# Side-chain swaps in a nanobody against a fatty acid binding protein

An aspartate stands out in this site on fatty acid binding protein 1-B.1 from Danio. It lies on a strand, offering both backbone and carboxylate to a partner, near a helical region and its adjoining loop. The binder was a 114-residue nanobody, numbered here sequentially along its chain, as is the target. All the structures and binding outcomes below were computed, and none was measured.

Target sequence: MPFSGKFELEKYEGWEEFMTAIGHQELLKKANDGKTQFEIQENGNDYCLTTRSGGKVLNNSFTIGQDTEIQMLSGDKVKTVVHKDGQKLKAALGNITLTWELLDENTLLITLSTADNVAYKRFSKRVA

Starting nanobody: QVQLVETGGGLVQPGGSLRLSCTASGFTSSYNTQTWYRQAPGKQRELVAVIYVREGDTNYTDSVRGRFTISRDNTKNMVYLQMNSLKPEDTAVYYCNVFLNPSWGQGTQVTVSS

Predicted structure:
Amino acid sequence: MPFSGKFELEKYEGWEEFMTAIGHQELLKKANDGKTQFEIQENGNDYCLTTRSGGKVLNNSFTIGQDTEIQMLSGDKVKTVVHKDGQKLKAALGNITLTWELLDENTLLITLSTADNVAYKRFSKRVA
Amino acid sequence: QVQLVETGGGLVQPGGSLRLSCTASGFTSSYNTQTWYRQAPGKQRELVAVIYVREGDTNYTDSVRGRFTISRDNTKNMVYLQMNSLKPEDTAVYYCNVFLNPSWGQGTQVTVSS
């Protein structure tokens, strides 16, 4: 199953619990600005991710296993490396783990989790 | 590793004012999001104010909107919280932080008492 495609956020779980666990409630005010669209372009180990939310467009590009800097919708930039772990993409954002996983041909799961397994899960459906 | 030092707390009467200061050092990432939180006895730490440094945008929890002002001095790498019209309900330890940093400073005590 290729990652390439366009996805729209369908539902999410654990938002309030996750933000409380990490102590950064300021993100609660930005979590639900309307529809979120996510586009992935995968070419070998090269990825281009486009997030469209609340009228903002965020672009990130990385190559698996190479140093990169991921820009968040907040304007913060986090140095990391994206790894492929089985059929998942994973990156560390400090003590937070970010993953992207295709659950099936049409369902993209993006998860933020703490070391204590408190998780914020975003389920998006493929629309193209 | 980010180091956070909060100062400026104290005892003040209702209706009074205080200005809190936050010094952050040891940046390893480019932080844009800077915050003030507070924790009253027996309660969870709660967001008070946020500033997005490059944009200058700010936001506040409803209970302090119009009374508190977050600001930043980019030349000194300092963040301030100006607190006006203080109420007993504002009594708490105040903490600053930066984007996703799981570590907290010692905070600064604000006590509003008649």

In the starting model, the binder's CDR1 met that aspartate, Asp76, through Asn32 and Thr33. Phe99 of CDR3 lay against the target's Leu27, Met72 and Val78, while framework Tyr37 engaged the target loop from Gly23 to Glu26. Each mutant was made from, and compared with, the incumbent, meaning the leading design at that point.

## Valine in place of Asn32, asparagine in place of Thr35

Together, these CDR1 swaps gave a predicted loss. Asn32 had hydrogen-bonded to the backbone of the target's Ser74, which a valine side chain cannot do, and Thr35 had rested against the target's Glu26. The mutant could not be placed reliably, and neither swap could be blamed alone.

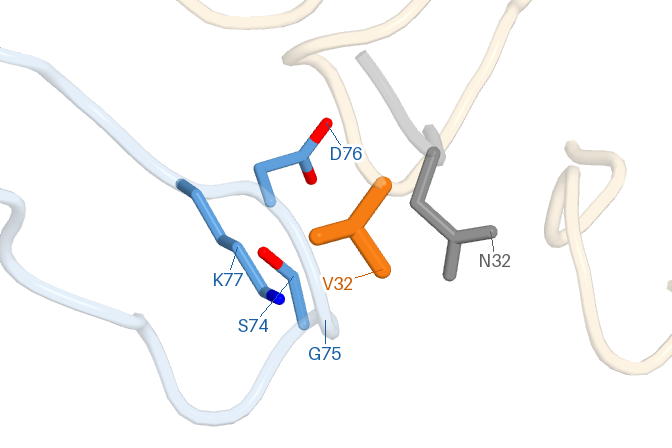
Valine in place of Asn32, overlaid on the earlier pose near the target's Ser74 to Lys77, with the old side chain gray, the new one orange and target residues blue. Each close-up shows one of several predicted models, with close polar atoms joined by dashes; a bond that most other predictions lack is treated as absent in the text.

## Asparagine in place of Thr33

With asparagine at this CDR1 position, the nanobody was a poorer predicted binder. Thr33 had hydrogen-bonded to the target's Asp76 through both backbone and side chain. Asparagine is also polar, yet its binding mode was uncertain, suggesting that shape mattered, perhaps threonine's branch close to the backbone.

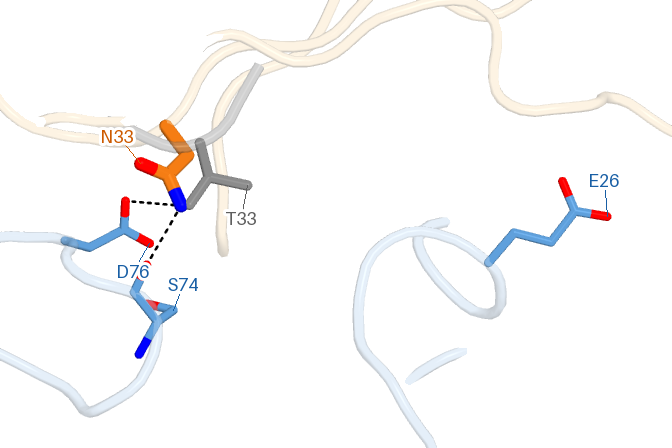
Asparagine in place of Thr33, with the target's Glu26, Ser74 and Asp76.

## Histidine in place of Leu100

Histidine here in CDR3 was predicted to destabilize the complex. Leu100 had only grazed the target's Ile22, His24 and Leu27. A polar ring may have suited these largely hydrophobic surroundings less well, although no dependable pose emerged to show it.

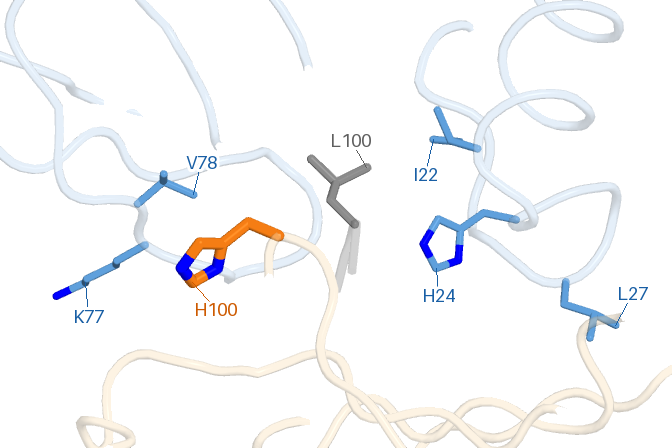
Histidine in place of Leu100, near the target's Ile22, His24 and Leu27.

## Lysine in place of Tyr52

This CDR2 swap left predicted binding about the same. Tyr52 had leaned on the target's Lys30, whereas the lysine hydrogen-bonded to the backbone of the target's Ser74. One contact apparently made up for the other, and the starting design remained the incumbent.

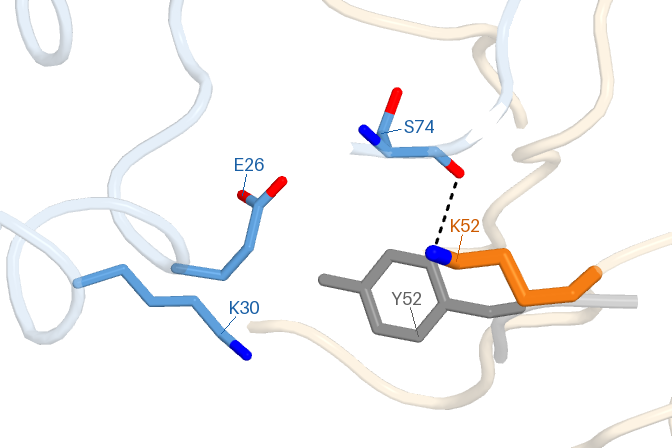
Lysine in place of Tyr52, with the target's Glu26, Lys30 and Ser74.

## Tyrosine in place of Thr28

A large predicted gain followed this CDR1 swap. Thr28 had scarcely reached the target's Lys79, but the tyrosine lay against the target's Asp76 and Val78. Its binder neighbor Phe27 gained contacts with the target's Val78 and Leu93, plus a backbone-to-backbone hydrogen bond with Lys79. The broad ring probably helped seat CDR1 along the target strand, extending the kind of pairing found in a beta sheet. This mutant became the incumbent.

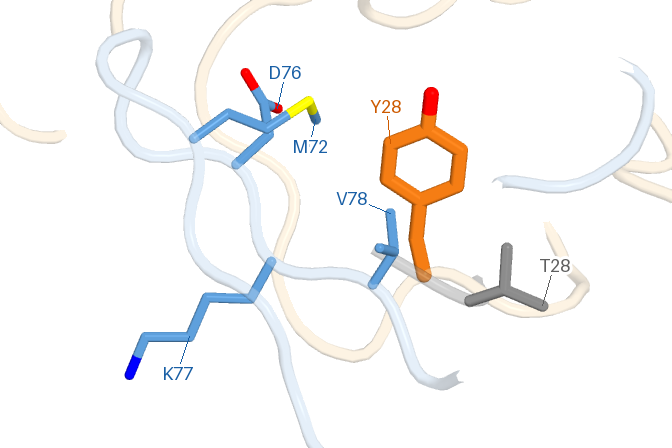
Tyrosine in place of Thr28, with the old binder overlaid on the new pose, beside the target's Met72, Asp76, Lys77 and Val78.

## Tyrosine in place of Leu100

In CDR3, tyrosine made a much poorer predicted binder. Leu100 had by now settled against the target's Ile22, and the tyrosine reached Met72 and Leu112 instead. The binder's Phe99 lost the target's Met72 and Asp76, meeting Met19 and Leu27. The larger ring seems to have displaced a well-seated neighbor, so the swap was dropped.

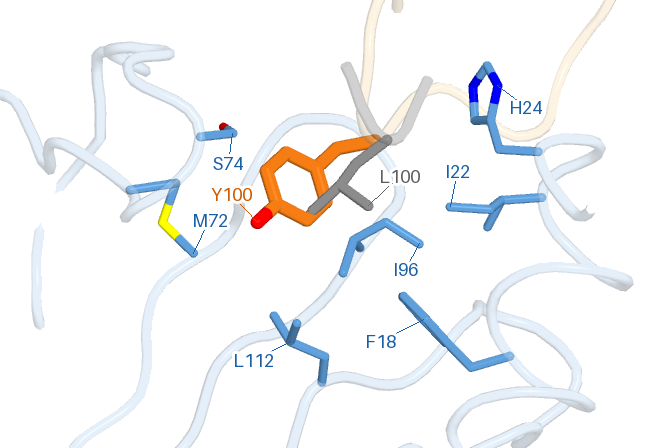
Tyrosine in place of Leu100, among the target's Phe18, Ile22, Met72 and Leu112.

## Glycine in place of Tyr52

Removing this CDR2 side chain brought a large predicted loss. Tyr52 had only brushed the target's Lys29, and glycine made no lasting contact. Farther away, the binder's Tyr28 lost the target's Asp76 and Val78, and Phe27 lost its backbone bond to Lys79. Since lysine had been tolerated earlier, a substantial side chain here may support the binder's loops, which flexible glycine would do poorly.

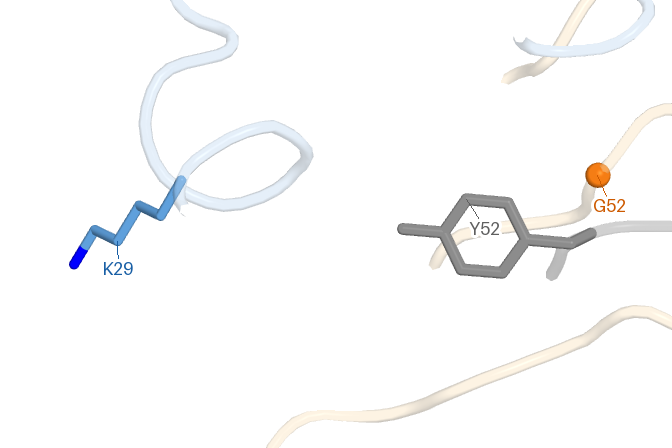
Glycine in place of Tyr52, near the target's Lys29.

## Arginine in place of Ser29, leucine in place of Val98

This pair, in CDR1 and CDR3, was predicted to destabilize the complex greatly. Ser29 had hydrogen-bonded to the target's Glu69, paired with the Lys77 backbone and touched Lys79. Arginine only skimmed the two lysines, whose positive charges may have repelled it, and the binder's Phe27 lost the target's Val78, Leu93 and Gly94. Leucine, like Val98, hardly met the target's His24. The contacts pointed toward position 29, but the swaps were not separated.

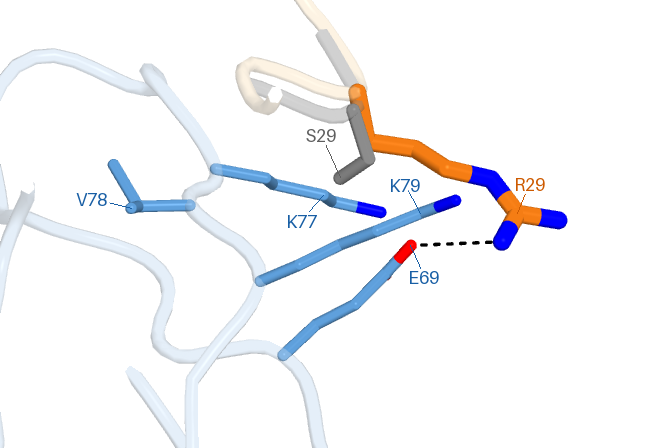
Arginine in place of Ser29, with the target's Glu69, Lys77, Val78 and Lys79.

## Alanine in place of Ser29

Alanine alone at this CDR1 position gave a large predicted loss. Without the serine hydroxyl, the hydrogen bond to the target's Glu69 vanished. Binder positions 29 and 30 both lost their backbone pairing with the target's Lys77, and Tyr28 slipped off Asp76. A small hydrogen-bonding side chain appeared to hold CDR1 in register, a job that neither alanine nor arginine did.

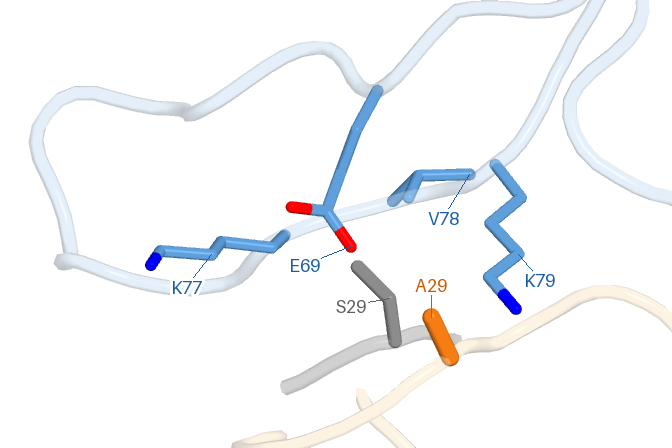
Alanine in place of Ser29, with the target's Glu69, Lys77, Val78 and Lys79.

## Arginine in place of Leu100, glycine in place of Pro102

These two CDR3 swaps produced a far poorer predicted binder. Both original residues had rested on the target's Ile22, and the mutant had no trustworthy pose. Bringing a charge to a hydrophobic patch could have been costly, as could exchanging rigid proline for glycine; their shares remained unknown.

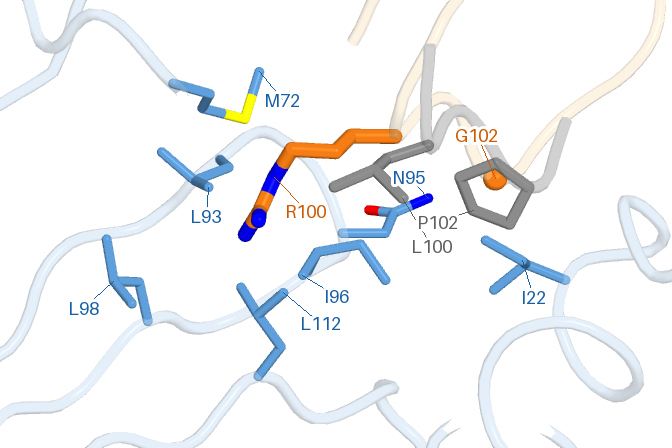
Arginine in place of Leu100 and glycine in place of Pro102, overlaid on the earlier pose near the target's Ile22, Met72, Ile96 and Leu112.

## Tyrosine in place of Asn32

The complex was predicted to be much less stable with this CDR1 swap. Asn32 had fitted against the target's Gly75 and Asp76 while its amide bonded to the Ser74 backbone. The tyrosine mutant could not be positioned with confidence. Like the earlier valine, tyrosine lacks that compact amide, which this turn of the target probably favors.

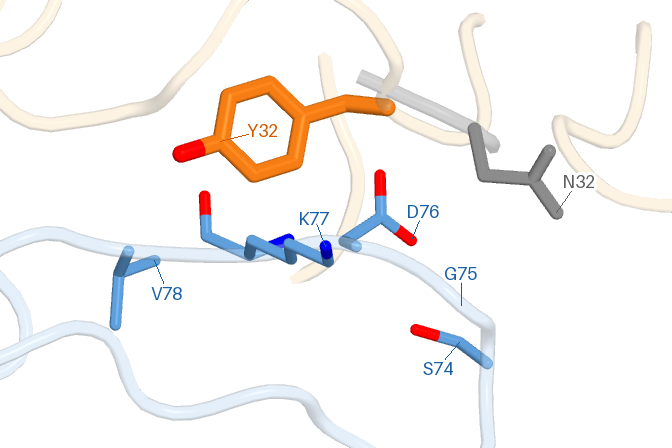
Tyrosine in place of Asn32, overlaid on the earlier pose beside the target's Ser74 to Val78.

## Isoleucine in place of Thr33

Isoleucine at this CDR1 position yielded a predicted gain. It gave up threonine's side-chain hydrogen bond to the target's Asp76, kept the backbone one and added contact with Ser74. Isoleucine shares threonine's branching, which asparagine lacks, so a branched shape and nonpolar surface probably counted for more than the hydroxyl. The swap joined Tyr28 in the new incumbent.

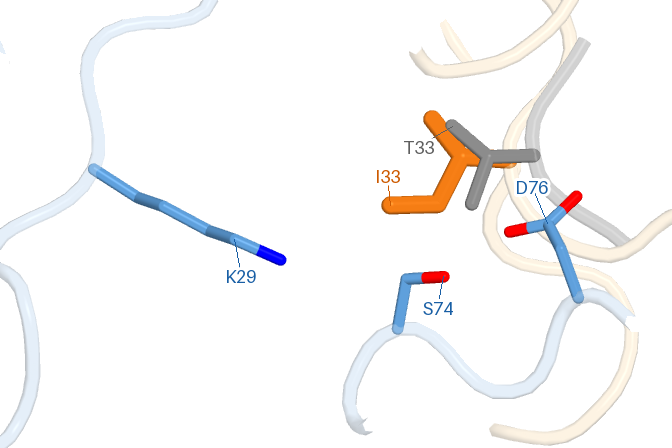
Isoleucine in place of Thr33, with the target's Lys29, Ser74 and Asp76.

## Isoleucine in place of Tyr28, asparagine in place of Ser30

This double CDR1 mutant showed a large predicted loss. Where Tyr28 had covered the target's Asp76 and Val78, isoleucine made only glancing contact with Lys77 and Val78. Asparagine retained Ser30's backbone bond and contact with the target's Lys77. Losing the ring was therefore the likelier cause, though it was not tested alone here.

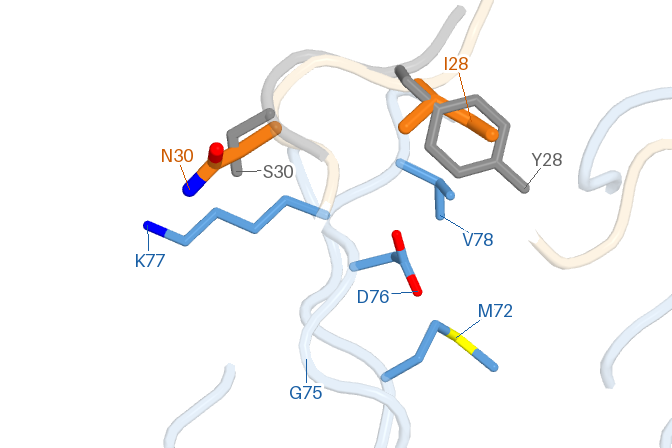
Isoleucine in place of Tyr28 and asparagine in place of Ser30, near the target's Asp76, Lys77 and Val78.

## Tyrosine in place of Ser30, phenylalanine in place of Tyr52

Swapping these CDR1 and CDR2 residues made a better predicted binder. Tyr30 kept serine's backbone bond and contact with the target's Lys77, and its ring may offer more surface to the lysine's hydrocarbon stem. Tyr52 had lacked a stable partner in the incumbent, whereas phenylalanine met the target's hydrophobic Leu28. Either swap or both could have helped, and both entered the new incumbent.

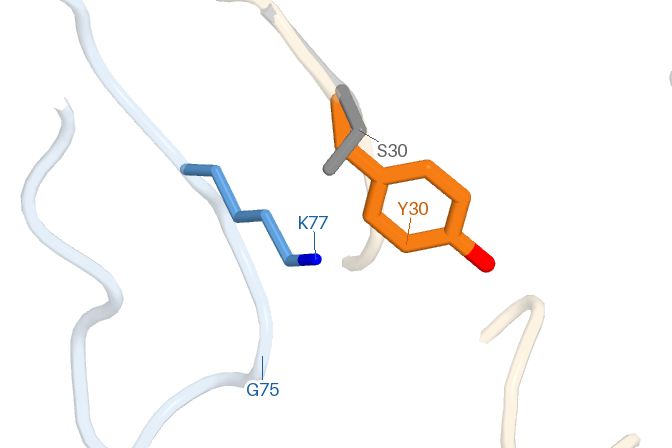
Tyrosine in place of Ser30, with the target's Gly75 and Lys77.

## Aspartate in place of Tyr30, phenylalanine in place of Ile33

A large predicted loss accompanied these CDR1 swaps. Aspartate preserved Tyr30's contacts with the target's Lys77, but formed no salt bridge. Phenylalanine kept Ile33's backbone bond to the target's Asp76 and its contact with Leu27, while losing Ser74. The binder's Thr35 and Val50 came away from the target's Leu27, and Phe52 from Leu28. The ring at 33 may have been too bulky, although the aspartate could also have contributed.

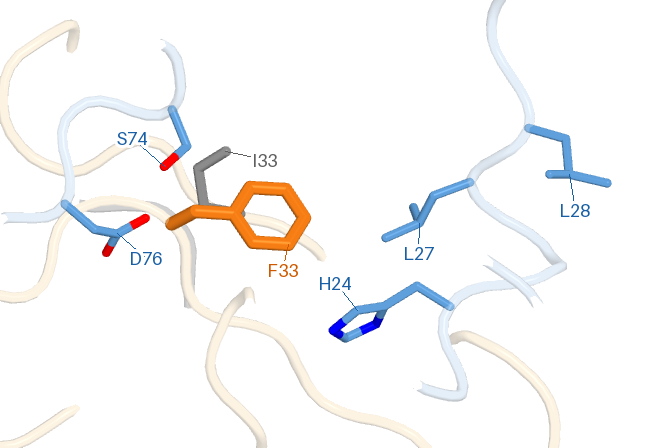
Phenylalanine in place of Ile33, with the target's Leu27, Leu28, Ser74 and Asp76.

## Glutamine in place of Val98

Glutamine in this CDR3 position was predicted to destabilize the complex markedly. Val98 had made minimal contact with the target's His24, to which the glutamine's backbone now hydrogen-bonded. However, the binder's Ile33, Phe52 and Phe99 lost the target's Leu27, Leu28 and Asp76, respectively. Valine may have helped shape CDR3, an indirect role that the local contacts could not establish. The incumbent stood.

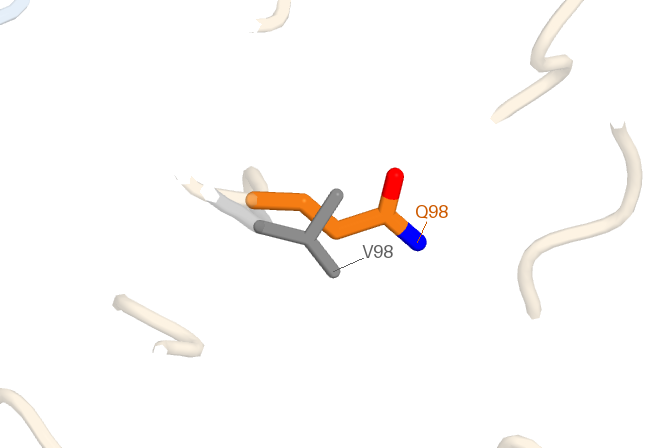
Glutamine in place of Val98, with no target residue close enough to be drawn.

## What this target favors in a binder

The best design carried tyrosines in place of Thr28 and Ser30, isoleucine in place of Thr33 and phenylalanine in place of Tyr52. It was a far better predicted binder than the starting nanobody, and its interface was modelled with confidence.

Final nanobody: QVQLVETGGGLVQPGGSLRLSCTASGFYSYYNIQTWYRQAPGKQRELVAVIFVREGDTNYTDSVRGRFTISRDNTKNMVYLQMNSLKPEDTAVYYCNVFLNPSWGQGTQVTVSS

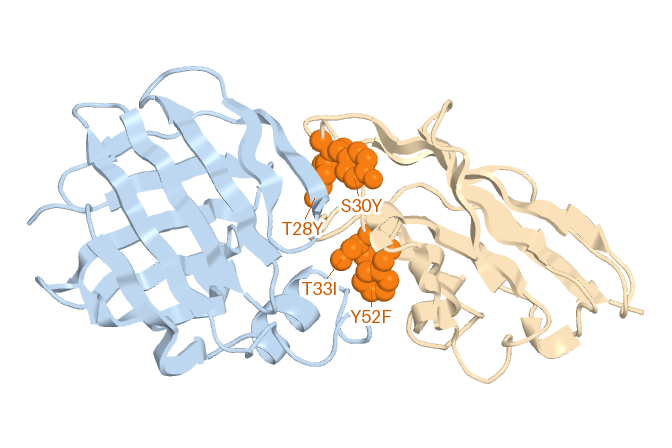
The whole final complex, with the target pale blue, the binder pale orange and side chains that differ from the start as orange spheres.

The predictions favored a CDR1 paired with the target's backbone at Lys77 and Lys79. On the binder, that meant an aromatic ring at 28 over the target's Asp76 and Val78, serine at 29 for Glu69, asparagine at 32 for the Ser74 backbone, and a branched aliphatic residue at 33. Rings at binder positions 30 and 52 were favored as a pair, meeting the target's Lys77 and Leu28.

In CDR3, the models favored keeping Val98 and Leu100, with Phe99 against the target's Met72 and Pro102 against Ile22 and Ile96. Framework Tyr37 and Trp104 met the target's His24, and CDR2's Glu55 formed a salt bridge with its Lys56, though those three binder positions were never varied.

The predictions argued against polar or bulkier replacements for Leu100, glycine at 52, glutamine at 98, and removing the small hydrogen-bonding groups at 29 and 32. A new contact offered little predicted benefit when it came at the expense of CDR1's hold on the strand or the hydrophobic contacts nearby.